The binder covered a surface of the target, an antibiotic biosynthesis monooxygenase from Pseudomonadota, made up of helices and a neighbouring strand, where hydrophobic side chains lay among several acidic ones. The binder was a 120-residue nanobody, numbered here sequentially and not by an antibody scheme. All structures and outcomes below were computed, and none was measured in a laboratory.

Target sequence: MTHLIAIAATARAKANRSEELGAAFMALVAPSRAEPGSIVYELHRSTQDADLWMVYEVWASQEAFDAHLATAHLQAFLGRAPELVEGDIDIQPFVPLTRAP

Starting nanobody: EVQLAESGGGLVEPGGSLRLSCAASGRDSSIYIMGWGRQAPGKQRELVATISRDGRTIYVDSVKGRFTISRDNAKNTVYLQMNSLKPEDTAVYYCNAIATGYDRSLKFSWGQGTQVTVSS

A model of the two together, with the target as the first chain:
Amino acid sequence: MTHLIAIAATARAKANRSEELGAAFMALVAPSRAEPGSIVYELHRSTQDADLWMVYEVWASQEAFDAHLATAHLQAFLGRAPELVEGDIDIQPFVPLTRAP
Amino acid sequence: EVQLAESGGGLVEPGGSLRLSCAASGRDSSIYIMGWGRQAPGKQRELVATISRDGRTIYVDSVKGRFTISRDNAKNTVYLQMNSLKPEDTAVYYCNAIATGYDRSLKFSWGQGTQVTVSS
């Protein structure tokens, strides 16, 4: 029995790069939602810190999330991250407790 | 925290070959994805190849058939065999990894880069 995987992926933009980081994130949304096993893929911007961005994701399985990390569209985004993102992109996994499989 | 150390770059003639290595070290961690990106002068960094823990590989079209990615899970090392090199392959090549960090979150990291120059 596979379990759903929820992901909170958080990134902080470098100085003066927040709009560009947001556009780069926005470009991921449609291709990511089209992947097999994508259940939720939603981009967010912090109301308290305009440089802080978060993607909330739900994947049908660990395998689906692993495949997402290897896609061309995510890899293209990750190639731009050193110019747009301050520090690391934080990726925290969760088990959804209230969402049915 | 995972530390990534690239090696194997250099100057090579068109048509030649190079083999890049990237060793991951640091705290105890589980490495899910390893890969290579590159950045030529004046261009955005692009991903070149990735390899998952179970050996699944992806290549950007411009290197398919010429480059081969592999990994040695026991040594936490990823390799990029680059054959039939062309001047347009000239770039700084960066290793990357997705691994668990100290706080049990997944972290994406880049190495410091190694220069590859293809020139006659």
């Amino acid at each position: 029995m596979t379990h759903l995987i929820a992901i909170a992926a958080t990134a902080r933009a470098k100085a003066n790069r927040s709009e560009e980081l947001g556009a780069a994130f926005m470009a991921l949304v449609a291709p990511s939602r089209a992947e097999p096993g994508s259940i939720v893929y939603e981009l967010h911007r912090s109301t308290q810190d305009a440089d802080l961005w978060m993607v909330y994701e739900v994947w049908a399985s660990q395998e689906a999330f692993d495949a997402h990390l290897a896609t061309a569209h995510l890899q293209a985004f990750l190639g731009r991250a050193p110019e747009l993102v301050e520090g690391d992109i934080d990726i925290q996994p969760f088990v959804p407790l209230t969402r049915a499989p | 925290e995972v530390q990534l150390a690239e090696s194997g770059g250099g100057l090579v003639e068109p048509g030649g070959s190079l083999r890049l290595s990237c060793a991951a070290s640091g705290r105890d961690s589980s490495i899910y994805i390893m890969g290579w990106g590159r950045q030529a002068p004046g261009k955005q960094r692009e991903l070149v190849a990735t390899i998952s823990r179970d050996g699944r590989t992806i290549y950007v079209d411009s290197v398919k058939g010429r480059f081969t990615i592999s990994r040695d899970n026991a040594k936490n090392t990823v390799y990029l065999q680059m054959n039939s090199l062309k001047p347009e392959d000239t770039a700084v090549y960066y290793c990357n990894a997705i691994a668990t960090g100290y706080d049990r979150s997944l972290k994406f990291s880049w190495g410091q880069g190694t220069q590859v120059t293809v020139s006659s």

At the outset, the nanobody's CDR1, CDR2 and framework met the helical region between the target's Glu63 and Arg80, while CDR3 reached the strand at Asp90, Ile91 and Gln92. Each step applied one or more swaps to the best design so far.

## Step 1: Leu106Ala

The predicted consequence of Leu106Ala was preserved binding. In CDR3, Leu106 had rested against the target's Phe65 and Ile91. Alanine lost Phe65 but still touched Ile91 and kept the backbone hydrogen bond to it, which may explain why a smaller side chain sufficed. The starting design was retained.

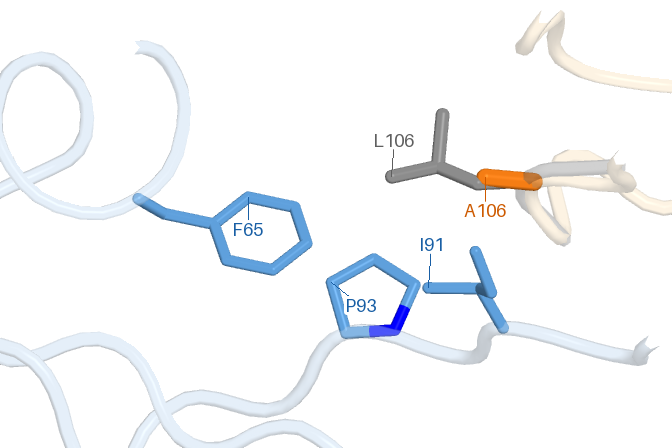
Leu106Ala beside the target's Phe65, Ile91 and Pro93, with the old side chain gray, the new one orange and target residues blue. These views use one predicted model apiece and draw its polar contacts as dashes; only those that persist from model to model count as bonds in the text.

## Step 2: Tyr32Gln

Tyr32Gln yielded a binder expected to grip the target about as firmly as the starting design. This CDR1 tyrosine had only grazed the target's Asp66, and glutamine made no lasting contact, so there was apparently little to lose in this pose. The swap was not kept.

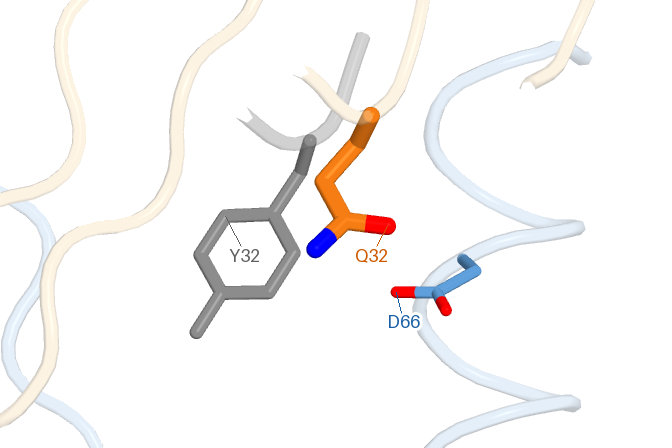
Tyr32Gln near the target's Asp66.

## Step 3: Ile33Tyr/Thr50Val/Ser105His

The affinity of the Ile33Tyr/Thr50Val/Ser105His variant was estimated to be far higher than that of the starting design. In CDR1, Tyr33 kept isoleucine's contact with the target's Leu69. In CDR2, Val50 only brushed Ala70 and Gln75, whereas threonine had leaned on Gln75.

In CDR3, serine had hydrogen-bonded to the target's Asp90 and touched Gln92, while histidine bonded to both and lay against both. A ring with two polar nitrogens plausibly suited this pair, although the gain could not be assigned to one swap. All three were carried forward.

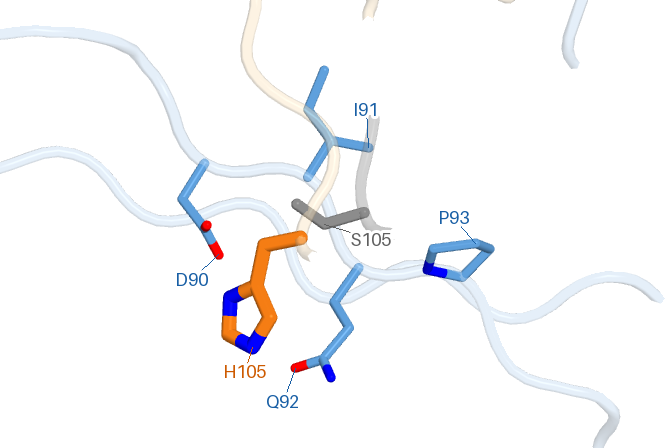
Ser105His with the target's Asp90, Ile91, Gln92 and Pro93.

## Step 4: Tyr32Lys

Against the best design so far, Tyr32Lys was predicted to leave the nanobody a poorer binder. Neither residue held a persistent contact with the target, so the contacts did not explain the loss. Tyrosine stayed.

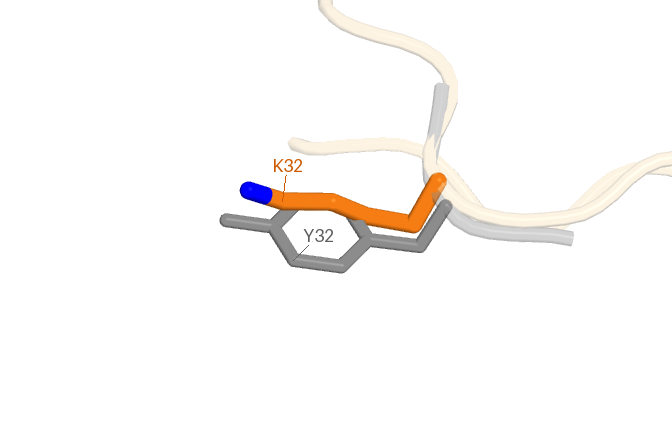
Tyr32Lys, with no target residue close enough to be drawn.

## Step 5: Leu106Met/Phe108Leu

For this binder, Leu106Met/Phe108Leu was predicted to help binding. Met106 reproduced leucine's contacts with the target's Ile91 and Pro93, including the backbone bond to Ile91. Leu108, also in CDR3, kept phenylalanine's contact with Leu78 and backbone bond to Ile89, and additionally nestled against Ile89 and Ile91.

The binder's Trp110 gained contacts with Ala81 and Val85, and its Val2 a backbone hydrogen bond to Asp88. Flexible aliphatic side chains may have fitted this hydrophobic patch more closely, though neither swap was tested alone. Both entered the best design so far.

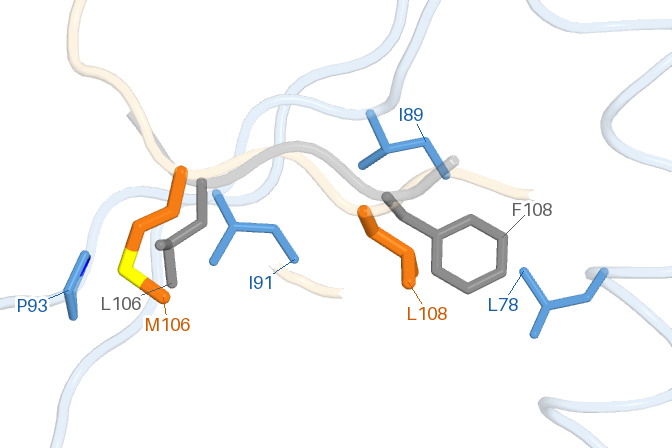
Leu106Met/Phe108Leu among the target's Leu78, Ile89, Ile91 and Pro93.

## Step 6: Tyr32Lys/Gly101Leu/Lys107Arg

The computed consequence of Tyr32Lys/Gly101Leu/Lys107Arg was greatly weakened binding. Tyr32 had by now formed a hydrogen bond to the target's Gln62, which lysine lost. CDR3 position 101 stayed clear of the target with either residue. Arg107 still touched Asp88 but lacked lysine's salt bridge to Asp90, despite carrying the same charge. Either lost bond could have contributed, and the variant was discarded.

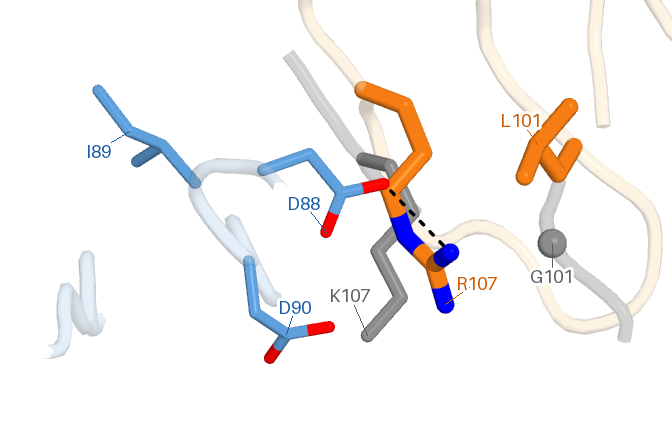
Lys107Arg and Gly101Leu, shown with the target's Asp88, Ile89 and Asp90.

## Step 7: Asn96Arg/Lys107Arg/Leu108Lys

Asn96Arg/Lys107Arg/Leu108Lys yielded a binder modelled to grip far less firmly than the best design so far. No reliable placement emerged, so its contacts could not be read. Previously, Lys107 had paired with the target's Asp90, Asn96 in CDR3 had touched Leu78, and Leu108 had sat among Leu78, Ile89 and Ile91. Bringing two positive charges to that hydrophobic patch was probably costly. None of the swaps was kept.

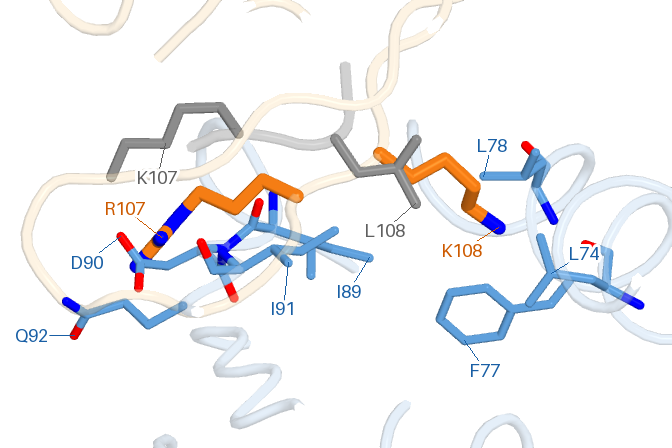
Leu108Lys and Lys107Arg laid onto the earlier design's pose, near the target's Leu74, Phe77, Leu78 and Ile89 to Gln92.

## Step 8: Arg104Gly

The Arg104Gly variant's affinity was estimated to be higher than that of the best design so far. Neither residue at this CDR3 position engaged the target consistently, but the nanobody settled differently. Its Tyr32 reached the target's Leu69, and Tyr33 gained contact and a hydrogen bond with Gln75. Meanwhile, Ile98 left Leu69 and Ile91, and Val2 lost its bond to Asp88.

The benefit thus appeared indirect, perhaps because glycine allowed the loop a backbone shape less accessible to arginine. Gly104 was carried forward.

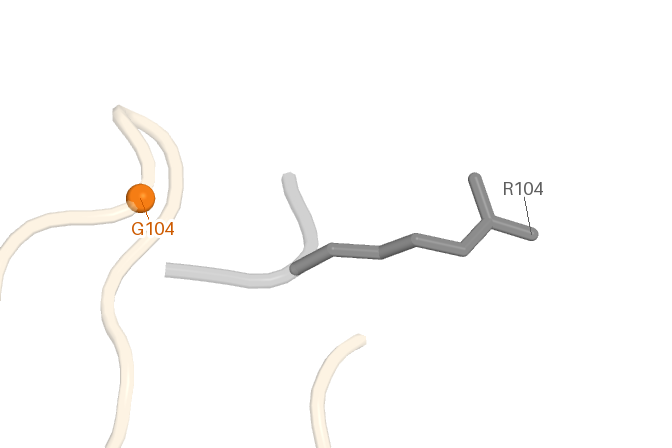
Arg104Gly, with the old binder laid onto the new pose and no target residue close enough to be drawn.

## Step 9: Tyr32Arg

Against the best design so far, Tyr32Arg was predicted to make a poorer binder. Tyrosine had lain against the target's Leu69, whereas arginine only skimmed Gln62. The binder moved, and its Tyr33 gave up Gln75 and Leu78 while picking up Asp66. Both positive residues tried at position 32 had fared poorly, unlike glutamine in the starting design, suggesting that the charge was unwelcome. Tyrosine was retained.

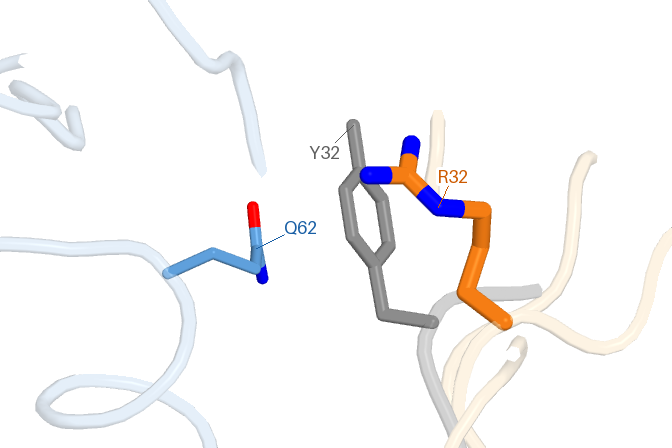
Tyr32Arg near the target's Gln62, with the old binder laid onto the new pose.

## Step 10: Tyr33Ala/Arg53Tyr/His105Ser

For this binder, Tyr33Ala/Arg53Tyr/His105Ser was expected to hinder binding severely, and the variant could not be positioned with confidence. Tyr33 had spanned the target's Leu69, Gln75 and Leu78, Arg53 in CDR2 had formed a salt bridge with Asp66, and His105 had bonded to Asp90 and Gln92. Removing two rings and a charge probably loosened several anchors at once. The variant was set aside.

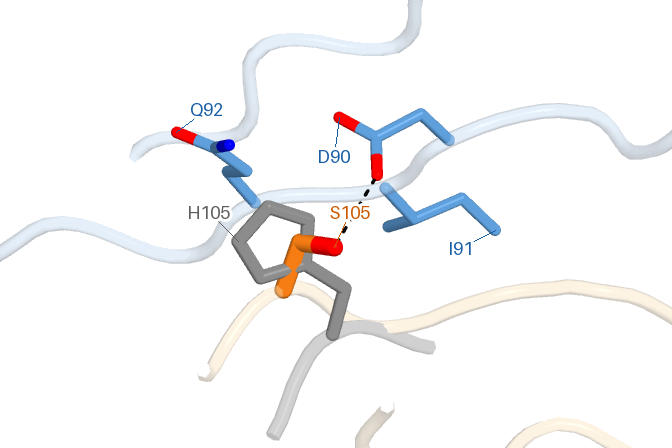
His105Ser beside the target's Asp90, Ile91 and Gln92.

## Step 11: Arg53Phe/Met106Gly

The modelled consequence of Arg53Phe/Met106Gly was weakened binding. Uncharged phenylalanine could not replace the salt bridge to the target's Asp66. Gly106 kept the backbone bond to Ile91 but lost methionine's packing against Phe65, Ile91 and Pro93. As the binder repositioned, Tyr32 also left Leu69 and Tyr33 left Gln75. Since alanine had earlier been tolerated at 106, lost bulk there was not necessarily the main cause. Neither swap was adopted.

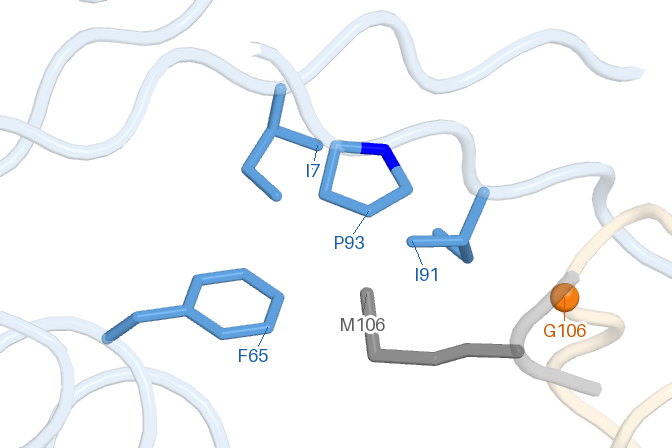
Met106Gly with the target's Ile7, Phe65, Ile91 and Pro93.

## Step 12: Ile58Ser

Ile58Ser yielded a binder predicted to hold the target far less firmly than the best design so far. This CDR2 isoleucine had covered the target's Ala70 and Thr71. Serine instead hydrogen-bonded to the Ala70 backbone, and in the altered pose Tyr32 lost Leu69 while Tyr33 lost packing against Gln75 and Leu78. The new bond apparently could not replace a branched hydrophobic side chain, which may also have steadied the binder's orientation. Ile58 stayed.

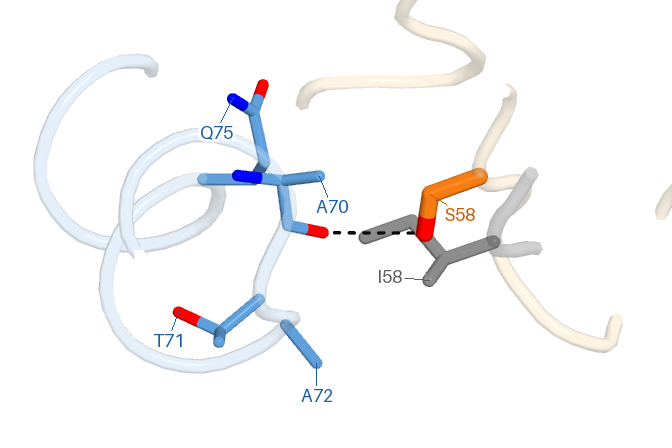
Ile58Ser beside the target's Ala70, Thr71, Ala72 and Gln75.

## Step 13: Arg56Asn/His105Ser

The affinity of Arg56Asn/His105Ser was estimated to be far lower than that of the best design so far. Arg56 in CDR2 had rested on the target's Ala67, a contact the shorter asparagine did not maintain. Ser105 merely grazed Asp90, losing both of histidine's hydrogen bonds. The binder shifted, and Tyr33 came away from Gln75 and Leu78. Serine seemed too short to span Asp90 and Gln92, although its effect was not isolated. Both swaps were dropped.

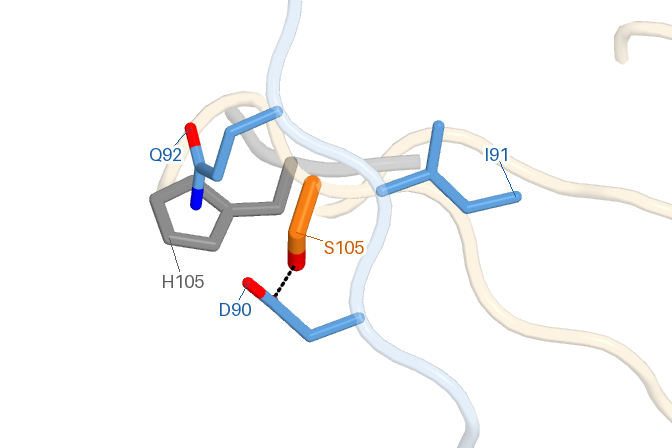
His105Ser near the target's Asp90, Ile91 and Gln92.

## Step 14: Arg53Tyr/Arg56Asn/His105Ser

Against the best design so far, Arg53Tyr/Arg56Asn/His105Ser was predicted to leave a much poorer binder. The CDR2 contacts with the target's Asp66 and Ala67 disappeared, and Ser105 lay only loosely along Asp90 to Gln92. In the changed orientation, the framework's Gln44 and Leu47 also lost Arg80 and Ala72. The two swaps shared with the preceding step could have accounted for the decline, leaving the role of Arg53Tyr uncertain. The variant was rejected.

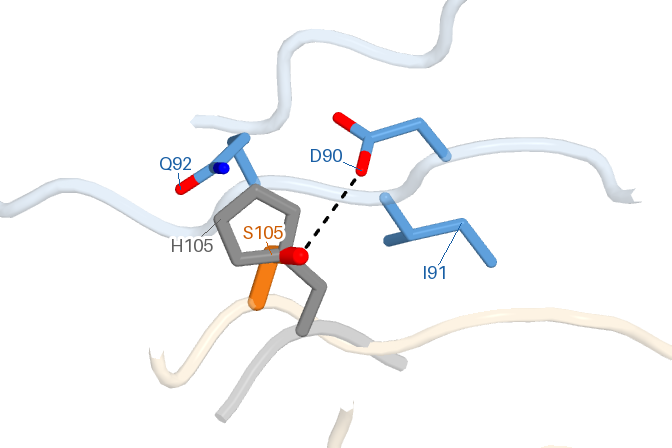
His105Ser alongside the target's strand residues Asp90, Ile91 and Gln92.

## Step 15: Tyr32Arg/Arg56Tyr

For this binder, Tyr32Arg/Arg56Tyr was computed to hinder binding greatly. Arg32 again traded the target's Leu69 for a faint touch on Gln62, Tyr56 did not keep Ala67, and Tyr33 lost packing against Gln75 and Leu78. The decline exceeded that of Tyr32Arg alone, suggesting that a rigid ring was a poor substitute for the flexible, charged Arg56. Neither swap was kept.

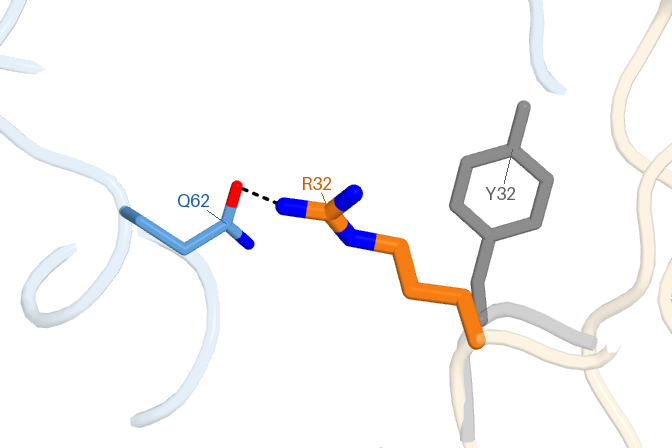
Tyr32Arg by the target's Gln62, with the old binder laid onto the new pose.

## Step 16: Arg56Val/His105Trp

The expected consequence of Arg56Val/His105Trp was much weaker binding, with no dependable pose to inspect. Valine may have been too short to preserve the contact with the target's Ala67. Tryptophan, bulkier than histidine and with only one ring nitrogen, was unlikely to reproduce the bonds to both Asp90 and Gln92. The best design so far stood.

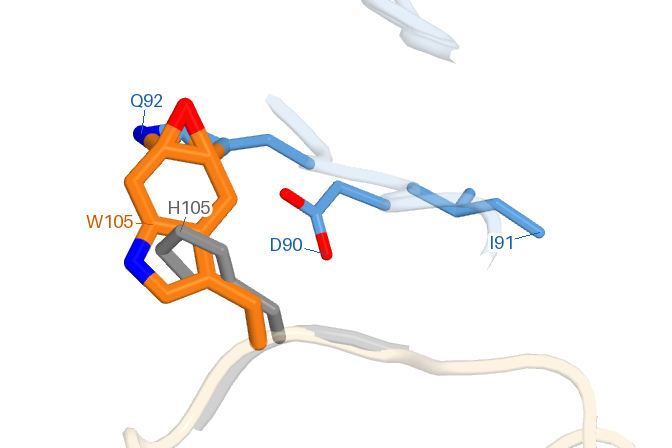
His105Trp with the target's Asp90, Ile91 and Gln92.

## Step 17: Tyr32Lys/Arg56Asn/Lys107Arg

Tyr32Lys/Arg56Asn/Lys107Arg yielded a binder predicted to grip far less firmly than the best design so far. Lys32 lost the target's Leu69, Asn56 lost Ala67, and the binder's movement drew Tyr33 away from Gln75 and Leu78. This time Arg107 preserved both the Asp88 contact and the Asp90 salt bridge, so the loss more likely arose on the helical side. The swaps were not adopted.

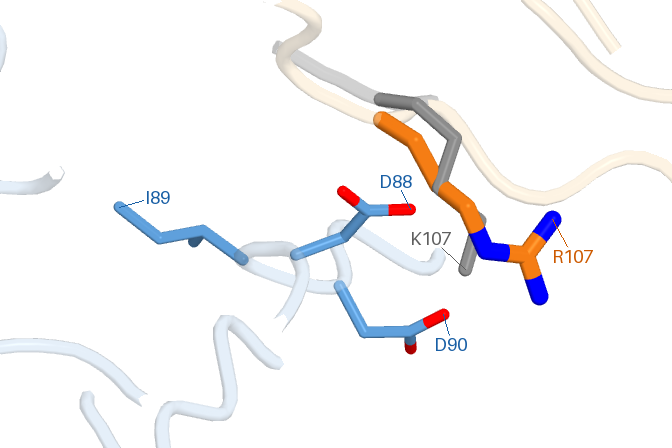
Lys107Arg beside the target's Asp88, Ile89 and Asp90.

## The final design and the target's preferences

The best design overall came from step 8 and carried Ile33Tyr/Thr50Val/Arg104Gly/Ser105His/Leu106Met/Phe108Leu. Its interface was modelled with confidence, and it was predicted to bind far better than the starting nanobody.

Final nanobody: EVQLAESGGGLVEPGGSLRLSCAASGRDSSIYYMGWGRQAPGKQRELVAVISRDGRTIYVDSVKGRFTISRDNAKNTVYLQMNSLKPEDTAVYYCNAIATGYDGHMKLSWGQGTQVTVSS

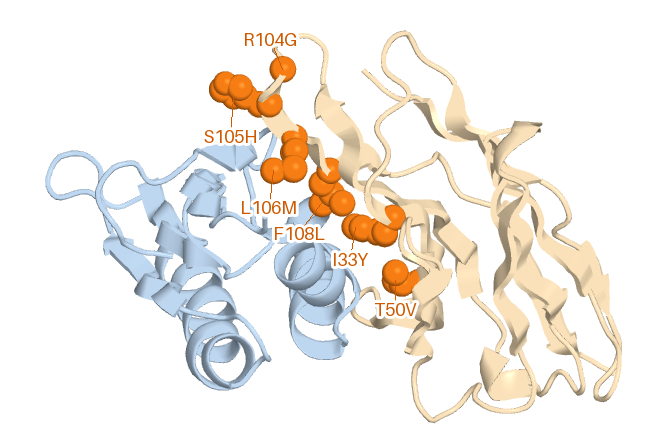
The whole final complex, with the target pale blue, the binder pale orange and side chains that differ from the start as orange spheres.

On the helical side, the predictions favored tyrosines at binder positions 32 and 33, both against the target's Leu69, with Tyr33 also reaching Leu78 and bonding to Gln75. They favored a hydrophobic Ile58 over Ala70 and Thr71, and arginines at 53 and 56 facing Asp66 and Ala67, although those arginines were only ever replaced alongside other swaps.

Along the strand, the favored design placed histidine at 105 between the target's Asp90 and Gln92, lysine at 107 against Asp88 and Asp90, and aliphatic residues at 106 and 108 against Ile91 and Leu78, respectively. A backbone bond joined position 106 to Ile91, and glycine at 104 appeared to help indirectly.

The clearest changes to avoid were a positive charge at 32 and a small polar residue at 58. With less certainty, because the swaps came in groups, the predictions also disfavored replacing His105, shrinking Tyr33, removing the CDR2 arginines and placing charges against the target's hydrophobic patch around Leu78.